# Shaping a nanobody interface for a Gemella HTH protein

The target was an HTH cro/C1-type domain-containing protein from Gemella.

Target sequence: MAPRNKHAKLQKRITDVCKANINFAILMGMSNVTLVKKLKDDGIWTTEEINKACKILQIPISEIPSYFF

Starting nanobody, numbered sequentially along the chain: QVQLQESGGGLVQAGGSLRLSCAASGRTSRVLVMGWFRQAPGKEREFVAAILVFTDRTKYVDSVKGRFTISRDNSKNTVYLEMNSLKPEDTAVYYCGATRSLELDKTDTSDYAYWGQGTQVTVSS

Predicted starting complex, target first:
């Protein structure tokens, strides 16, 4: 099966703001491998991770469901 | 643990341009925001511009918007301040600052942990 990325909107935002996953991973304080796993359809994000990501990517609280869920 | 070295200052006529550089060395992986401050004689050091590393996110003080541009060369750990349309009131010592905070909106000197020695910019009328 071709993989589906439920985080497609989030991936686009990462690319727009940080230009590459590795740059966003550095800002998040996580490895690129970890980030890639979190961006898959079954990726899990903690509340703390979501909050930090939203600060970096300038995502309003009201839009969290559309980016992470 | 982080050393910052400014360069590029000098004397320029009003309306002119200068490009400042700030090279970071040492344990730079913890630096998330780099910025520029300036200090005119007898005044406190004031915020000019800042950039969140690895992004296009910037912040400027209102008096320099449209005239100054901050940028970063990620491969060289170097931040630049391109200053155009310079005015005599831009005359100051310009300092490079760095912080481990993600918060680009923090503009006080106390929010920055690392500082360079400064570079003089003098704008003649």
């Amino acid at each position: 099966m071709a993989p589906r990325n439920k985080h497609a909107k989030l991936q686009k935002r990462i690319t727009d703001v940080c230009k590459a996953n590795i740059n966003f991973a550095i800002l998040m304080g996580m490895s690129n491998v970890t980030l890639v796993k979190k961006l898959k359809d079954d990726g899990i994000w903690t509340t703390e991770e979501i909050n930090k990501a939203c600060k970096i990517l300038q995502i309003p609280i009201s839009e969290i469901p559309s980016y992470f869920f | 643990q982080v050393q910052l070295q400014e360069s590029g200052g000098g004397l320029v006529q009003a309306g002119g341009s200068l490009r400042l550089s700030c090279a970071a060395s040492g344990r730079t992986s913890r630096v998330l925001v780099m910025g520029w401050f300036r200090q005119a004689p007898g005044k406190e050091r004031e915020f000019v511009a800042a950039i969140l590393v690895f992004t296009d996110r910037t912040k400027y003080v209102d008096s320099v918007k449209g005239r100054f541009t901050i940028s970063r060369d990620n491969s060289k750990n170097t931040v630049y301040l391109e200053m155009n349309s310079l005015k005599p009131e831009d005359t100051a010592v310009y300092y490079c600052g760095a912080t481990r905070s993600l918060e680009l909106d923090k503009t006080d000197t106390s929010d920055y942990a690392y500082w360079g020695q400064g570079t003089q910019v003098t704008v003649s009328s």

All structures and effects on binding described here were computed, and none has been tested by experiment.

## CDR3 position 102

The first variant had valine in place of the binder's Leu102, which lay against target Leu27, Lys52 and Ile56. Predicted binding was greatly improved, and this design became the running best. Valine touched the same residues, so the contacts alone did not explain the gain; a shorter hydrophobic side chain may have fitted the space more comfortably.

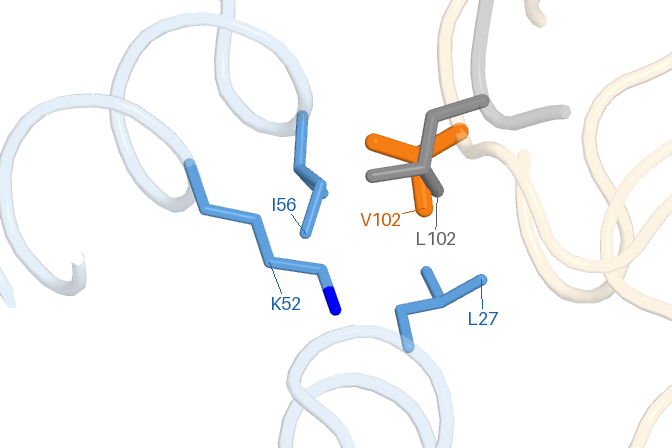
Valine (orange) in place of Leu102 (gray), with target Leu27, Lys52 and Ile56 (blue). Only one of the repeated predictions is pictured each time, with dashes for its possible hydrogen bonds; the description keeps to bonds found in a majority of the models.

## CDR2 and neighboring CDR1

Next came isoleucine in place of Phe54, a CDR2 residue whose ring rested on target Asn23, Ile26 and Leu27. The variant ranked far worse than the running best, and no reliable binding arrangement emerged. Isoleucine is also hydrophobic, but it branches close to the backbone, a shape that may have suited this patch poorly.

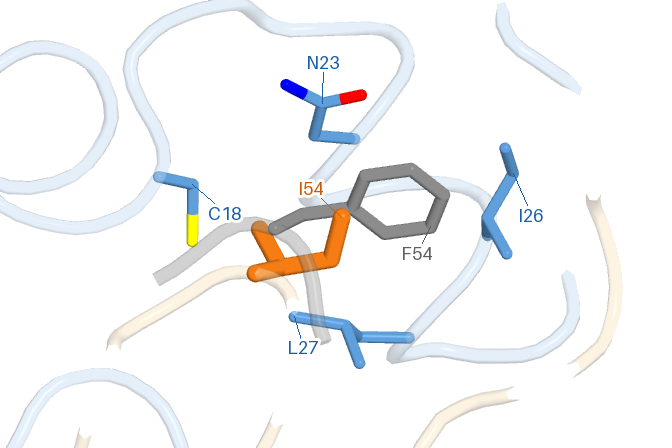
Isoleucine in place of Phe54, with target Cys18, Asn23, Ile26 and Leu27.

The binder's Asp56 formed a salt bridge with target Lys19. With glutamine in its place, the modelled interface deteriorated sharply and the binder's position became uncertain. A neutral amide can form hydrogen bonds but cannot pair charges with lysine, which plausibly explained the loss.

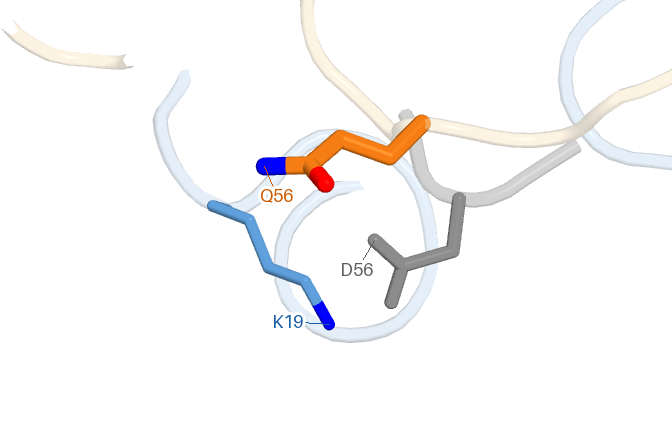
Glutamine in place of Asp56, with target Lys19.

One variant combined isoleucine in place of both Leu32 and Leu52 with phenylalanine in place of Asp56. Both leucines touched target Leu27, Leu52 also reached target Ile56, and the aspartate paired with target Lys19. The combination came out far behind in the prediction, with no dependable contacts. Removing the charge could have sufficed, although the altered branching may have contributed.

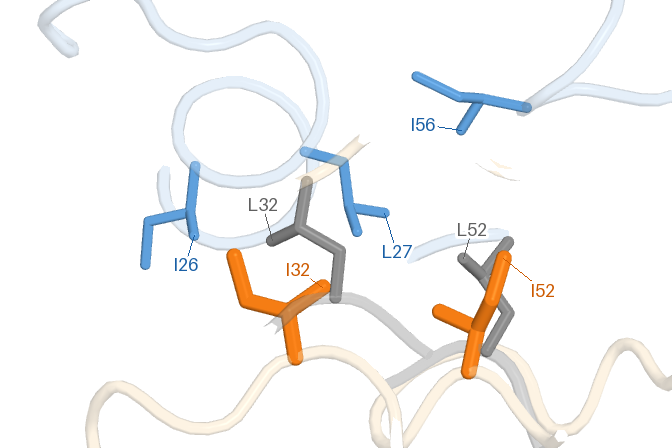
Isoleucine in place of Leu32 and of Leu52, with target Ile26, Leu27 and Ile56.

Leucine was then tried in place of Thr55, which sat against target Val17 and Cys18. Predicted binding was greatly reduced, and the binder could not be placed with confidence. This site may have had room for only a small side chain.

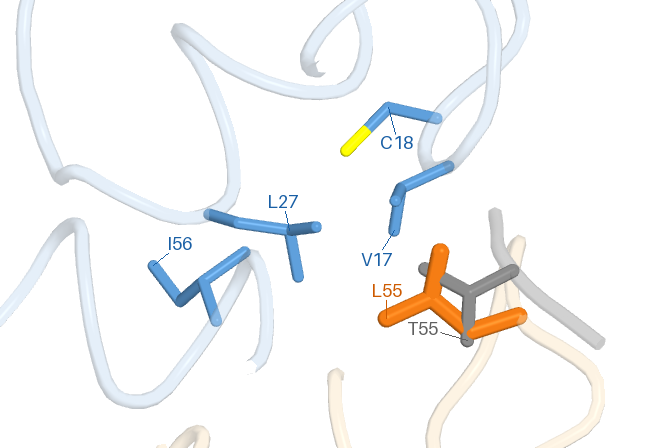
Leucine in place of Thr55, with target Val17, Cys18, Leu27 and Ile56.

Another variant carried tryptophan in place of Leu32 and methionine in place of both Leu52 and Arg57. The leucines together covered target Leu27 and Ile56. The arginine hydrogen-bonded to the target backbone at Lys55 and Ile56, and also to target Gln58, against which it lay. This design ranked far worse and gave no trustworthy complex. The bulky ring or the flexible methionines might have spoiled the fit, but their effects could not be separated.

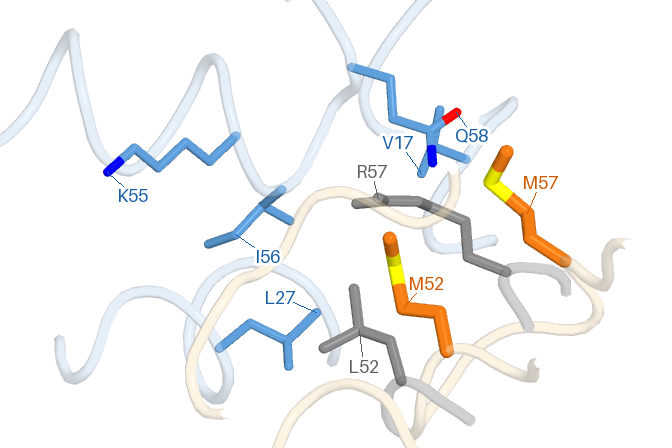
Methionine in place of Arg57 and of Leu52, with target Val17, Leu27, Lys55, Ile56 and Gln58.

## CDR3 opposite target Lys55

Aspartate was introduced in place of Glu103, which leaned on target Lys55 and formed a salt bridge with it. Predicted binding was improved, and Asp103 joined Val102 in the running best. Both interactions persisted. With the same charge on a side chain one carbon shorter, aspartate perhaps gave up less freedom in meeting the lysine.

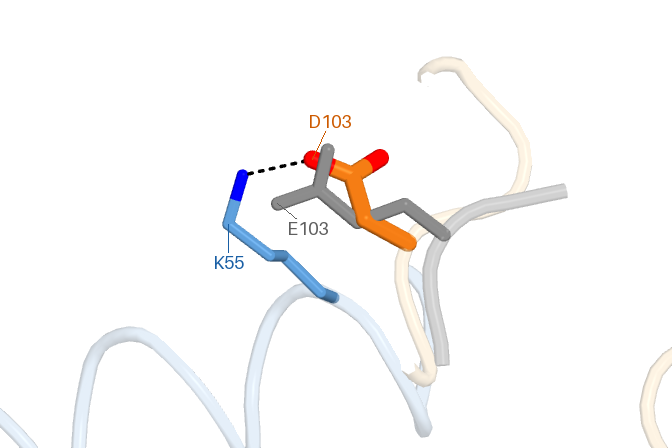
Aspartate in place of Glu103, with target Lys55.

## The surface around target Leu27, Ile56 and Val17

The next substitution was tyrosine in place of Leu52, the neighbor of target Leu27 and Ile56. The modelled interface deteriorated severely, leaving no well-defined pose. A large ring with a polar hydroxyl was probably hard to accommodate against these aliphatic side chains.

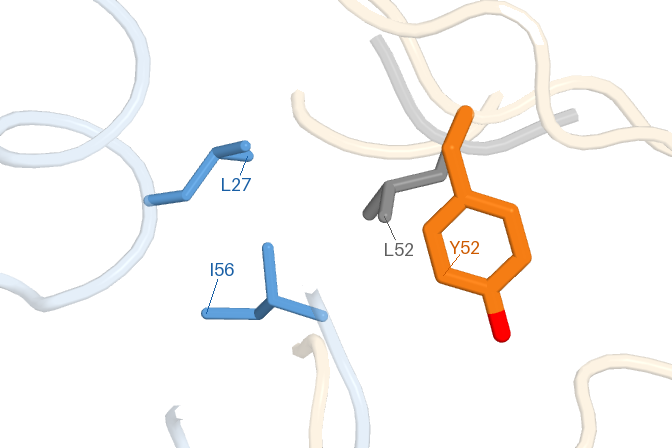
Tyrosine in place of Leu52, with target Leu27 and Ile56.

Asparagine in place of both Leu52 and Asp56 was then combined with tyrosine in place of Arg57. On the target, the leucine had touched Leu27 and Ile56, the aspartate had paired with Lys19, and the arginine had met Val17 and Gln58 while keeping its hydrogen bonds. The variant fell far behind in the prediction, and its contacts were unresolved. The loss of both a hydrophobic contact and a charge pair was a likely cause, though no substitution was isolated.

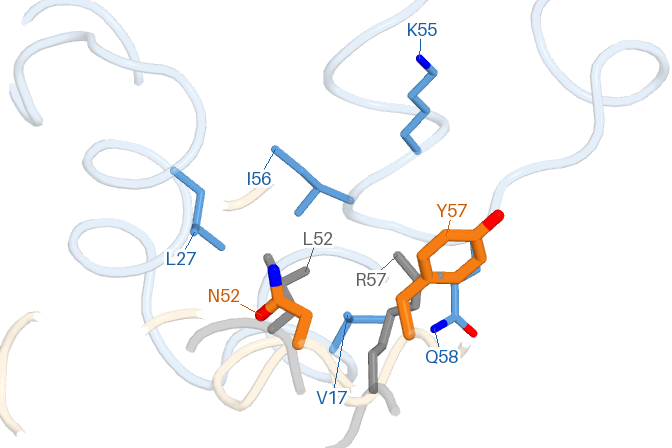
Tyrosine in place of Arg57 and asparagine in place of Leu52, with target Val17, Leu27, Lys55, Ile56 and Gln58.

The following variant had phenylalanine in place of Leu32, alanine in place of Val53 and isoleucine in place of Arg57. The leucine had rested on target Leu27, which the valine only grazed. The arginine had lain along target Val17 and Gln58, hydrogen-bonding to the latter and to the backbone of Lys55 and Ile56. The design ranked better, and all three substitutions entered the running best.

Phe32 reached target Ile26 as well as Leu27, and Ala53 still just brushed Leu27. Ile57 stayed against target Val17 and Gln58 without the hydrogen bonds, which were evidently dispensable in this combination. Broader hydrophobic coverage may have outweighed their loss, but the credit belonged to the set.

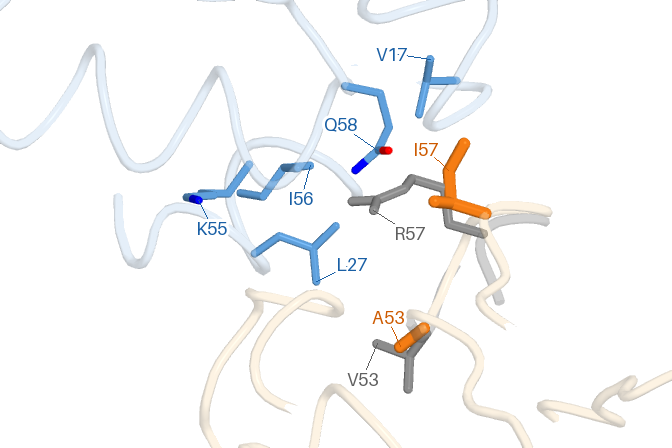
Isoleucine in place of Arg57 and alanine in place of Val53, with target Val17, Leu27, Lys55, Ile56 and Gln58.

Tryptophan was tried in place of Thr55, which still touched target Val17 and Cys18. Predicted binding dropped steeply, and no credible pose was found. Like the leucine variant at this position, the result suggested a tight space.

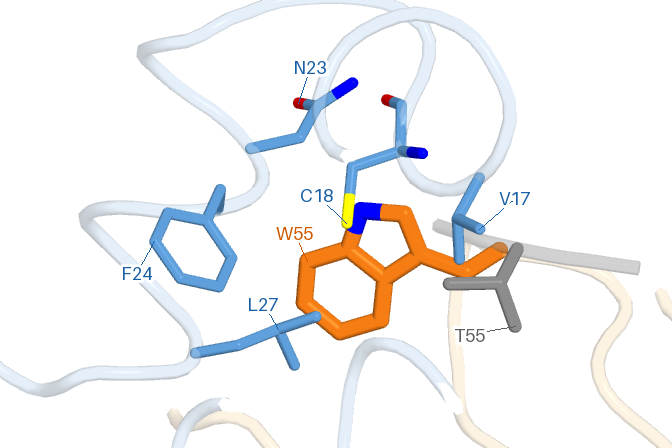
Tryptophan in place of Thr55, overlaid on the earlier design's pose, with target Val17, Cys18, Asn23, Phe24 and Leu27.

Leucine in place of Phe32 came together with serine in place of Phe54 and asparagine in place of Asp105. Both rings had covered target Ile26 and Leu27, with Phe54 also meeting target Asn23, while Asp105 had no lasting contact. The variant ranked far worse, and its placement was unreliable. Stripping nonpolar surface from two residues on the same patch seemed the likeliest reason, although their separate effects were unknown.

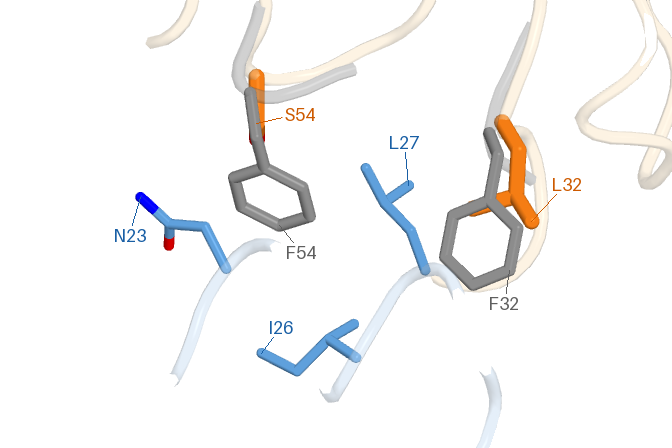
Serine in place of Phe54 and leucine in place of Phe32, with target Asn23, Ile26 and Leu27.

A further variant had phenylalanine in place of Leu52, isoleucine in place of Val102 and arginine in place of Asp103. On the target, the leucine touched Leu27 and Ile56, the valine now touched Lys52 and Ile56, and the aspartate paired with Lys55. The modelled interface deteriorated greatly, and no contacts could be trusted. Arginine would be expected to repel that lysine, and the two enlarged hydrophobic residues may have added crowding.

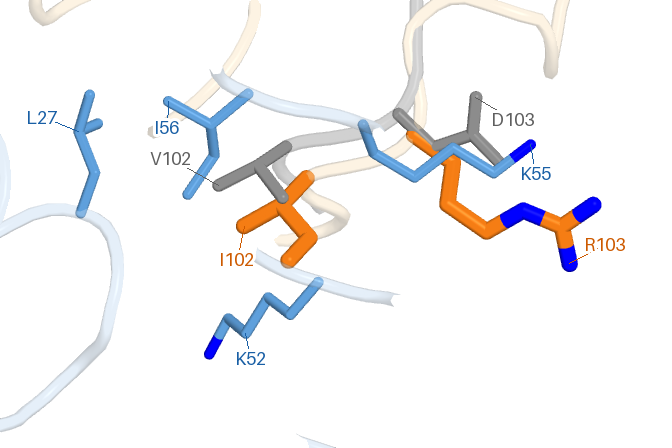
Isoleucine in place of Val102 and arginine in place of Asp103, overlaid on the earlier design's pose, with target Leu27, Lys52, Lys55 and Ile56.

## Other CDR3 positions and CDR2 position 54

Aspartate was put in place of Ala113, which had no consistent contact with the target. Predicted binding was essentially unchanged, and the running best kept alanine. The aspartate found no partner either, probably lying too far away to matter.

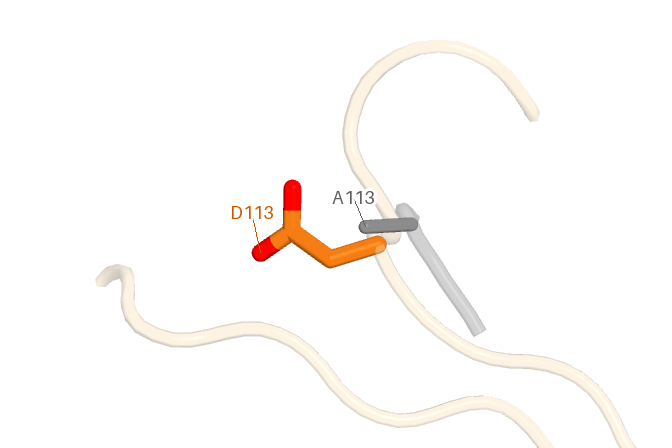
Aspartate in place of Ala113, with no target residue near enough to show.

Serine in place of Thr99 altered another binder residue without a regular target partner. The variant ranked about level and was not carried forward. Serine likewise stayed off the interface, so the missing methyl group apparently mattered little.

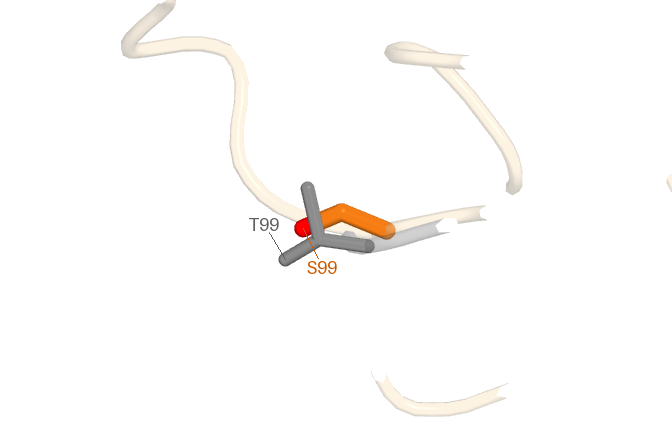
Serine in place of Thr99, with no target residue near enough to show.

Leucine was next tried in place of Phe54, which covered target Asn23, Ile26 and Leu27. It came out roughly even in the prediction, and phenylalanine was retained. Leucine touched the same residues, although the binder's Leu52 lost contact with target Leu27 and its Thr55 with target Cys18. An aromatic ring therefore seemed unnecessary. The contrast with isoleucine pointed to side-chain shape, though that substitution had been made in an earlier design.

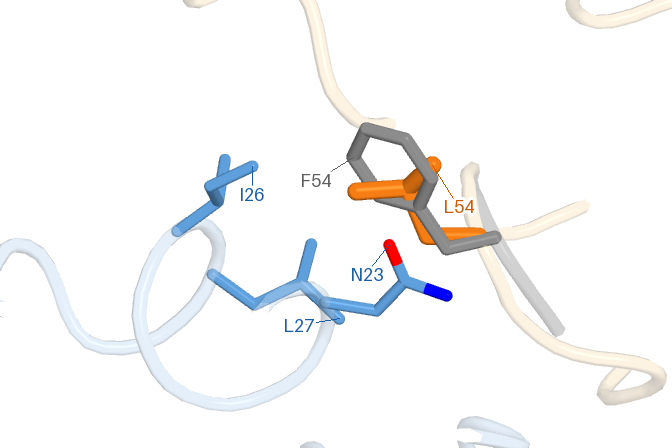
Leucine in place of Phe54, with target Asn23, Ile26 and Leu27.

Glutamate in place of Asp105 lengthened a binder side chain that had no persistent target contact. The ranking hardly moved, and the running best stayed as it was. Glutamate also made no stable contact, which probably explained the indifference.

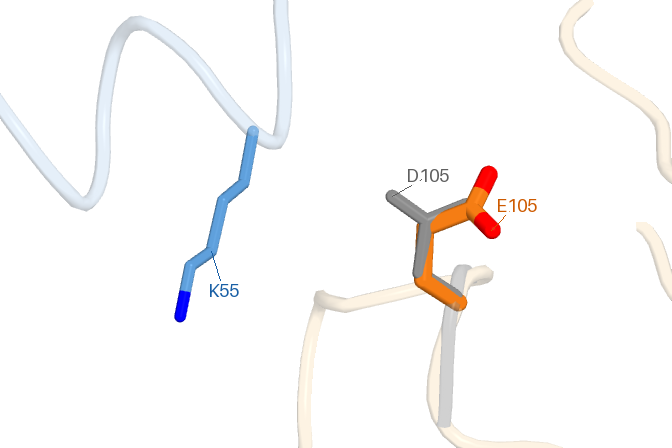
Glutamate in place of Asp105, with target Lys55.

## The interface as a whole

The overall best design carried Phe32, Ala53, Ile57, Val102 and Asp103. It ranked far better than the starting nanobody, and its interface was predicted with confidence.

Final sequence: QVQLQESGGGLVQAGGSLRLSCAASGRTSRVFVMGWFRQAPGKEREFVAAILAFTDITKYVDSVKGRFTISRDNSKNTVYLEMNSLKPEDTAVYYCGATRSVDLDKTDTSDYAYWGQGTQVTVSS

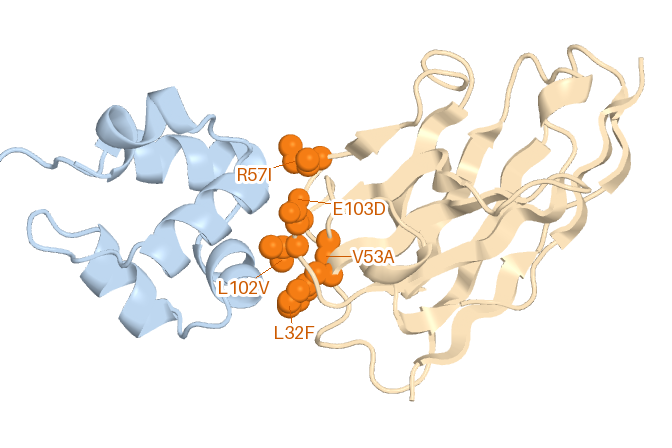
The final complex, with the target pale blue, the binder pale orange and the side chains that differ from the start as orange spheres.

The predictions favored a hydrophobic center over target Ile26, Leu27 and Ile56. The binder supplied it with leucine at 52, phenylalanine or leucine at 54, and a compact valine at 102. Phenylalanine at 32 and isoleucine at 57 added nonpolar contacts, though they were favored only as a set with alanine at 53. Around this center, the models preferred a small threonine at 55 against target Val17 and Cys18, and aspartates at 56 and 103 opposite target Lys19 and Lys55.

Single substitutions argued against isoleucine at binder position 54, tyrosine at 52, large residues at 55 and neutral glutamine at 56. Combined substitutions suggested, less firmly, avoiding a small polar residue at 54 or a positive charge at 103. The changes tried at 99, 105 and 113 offered no predicted gain.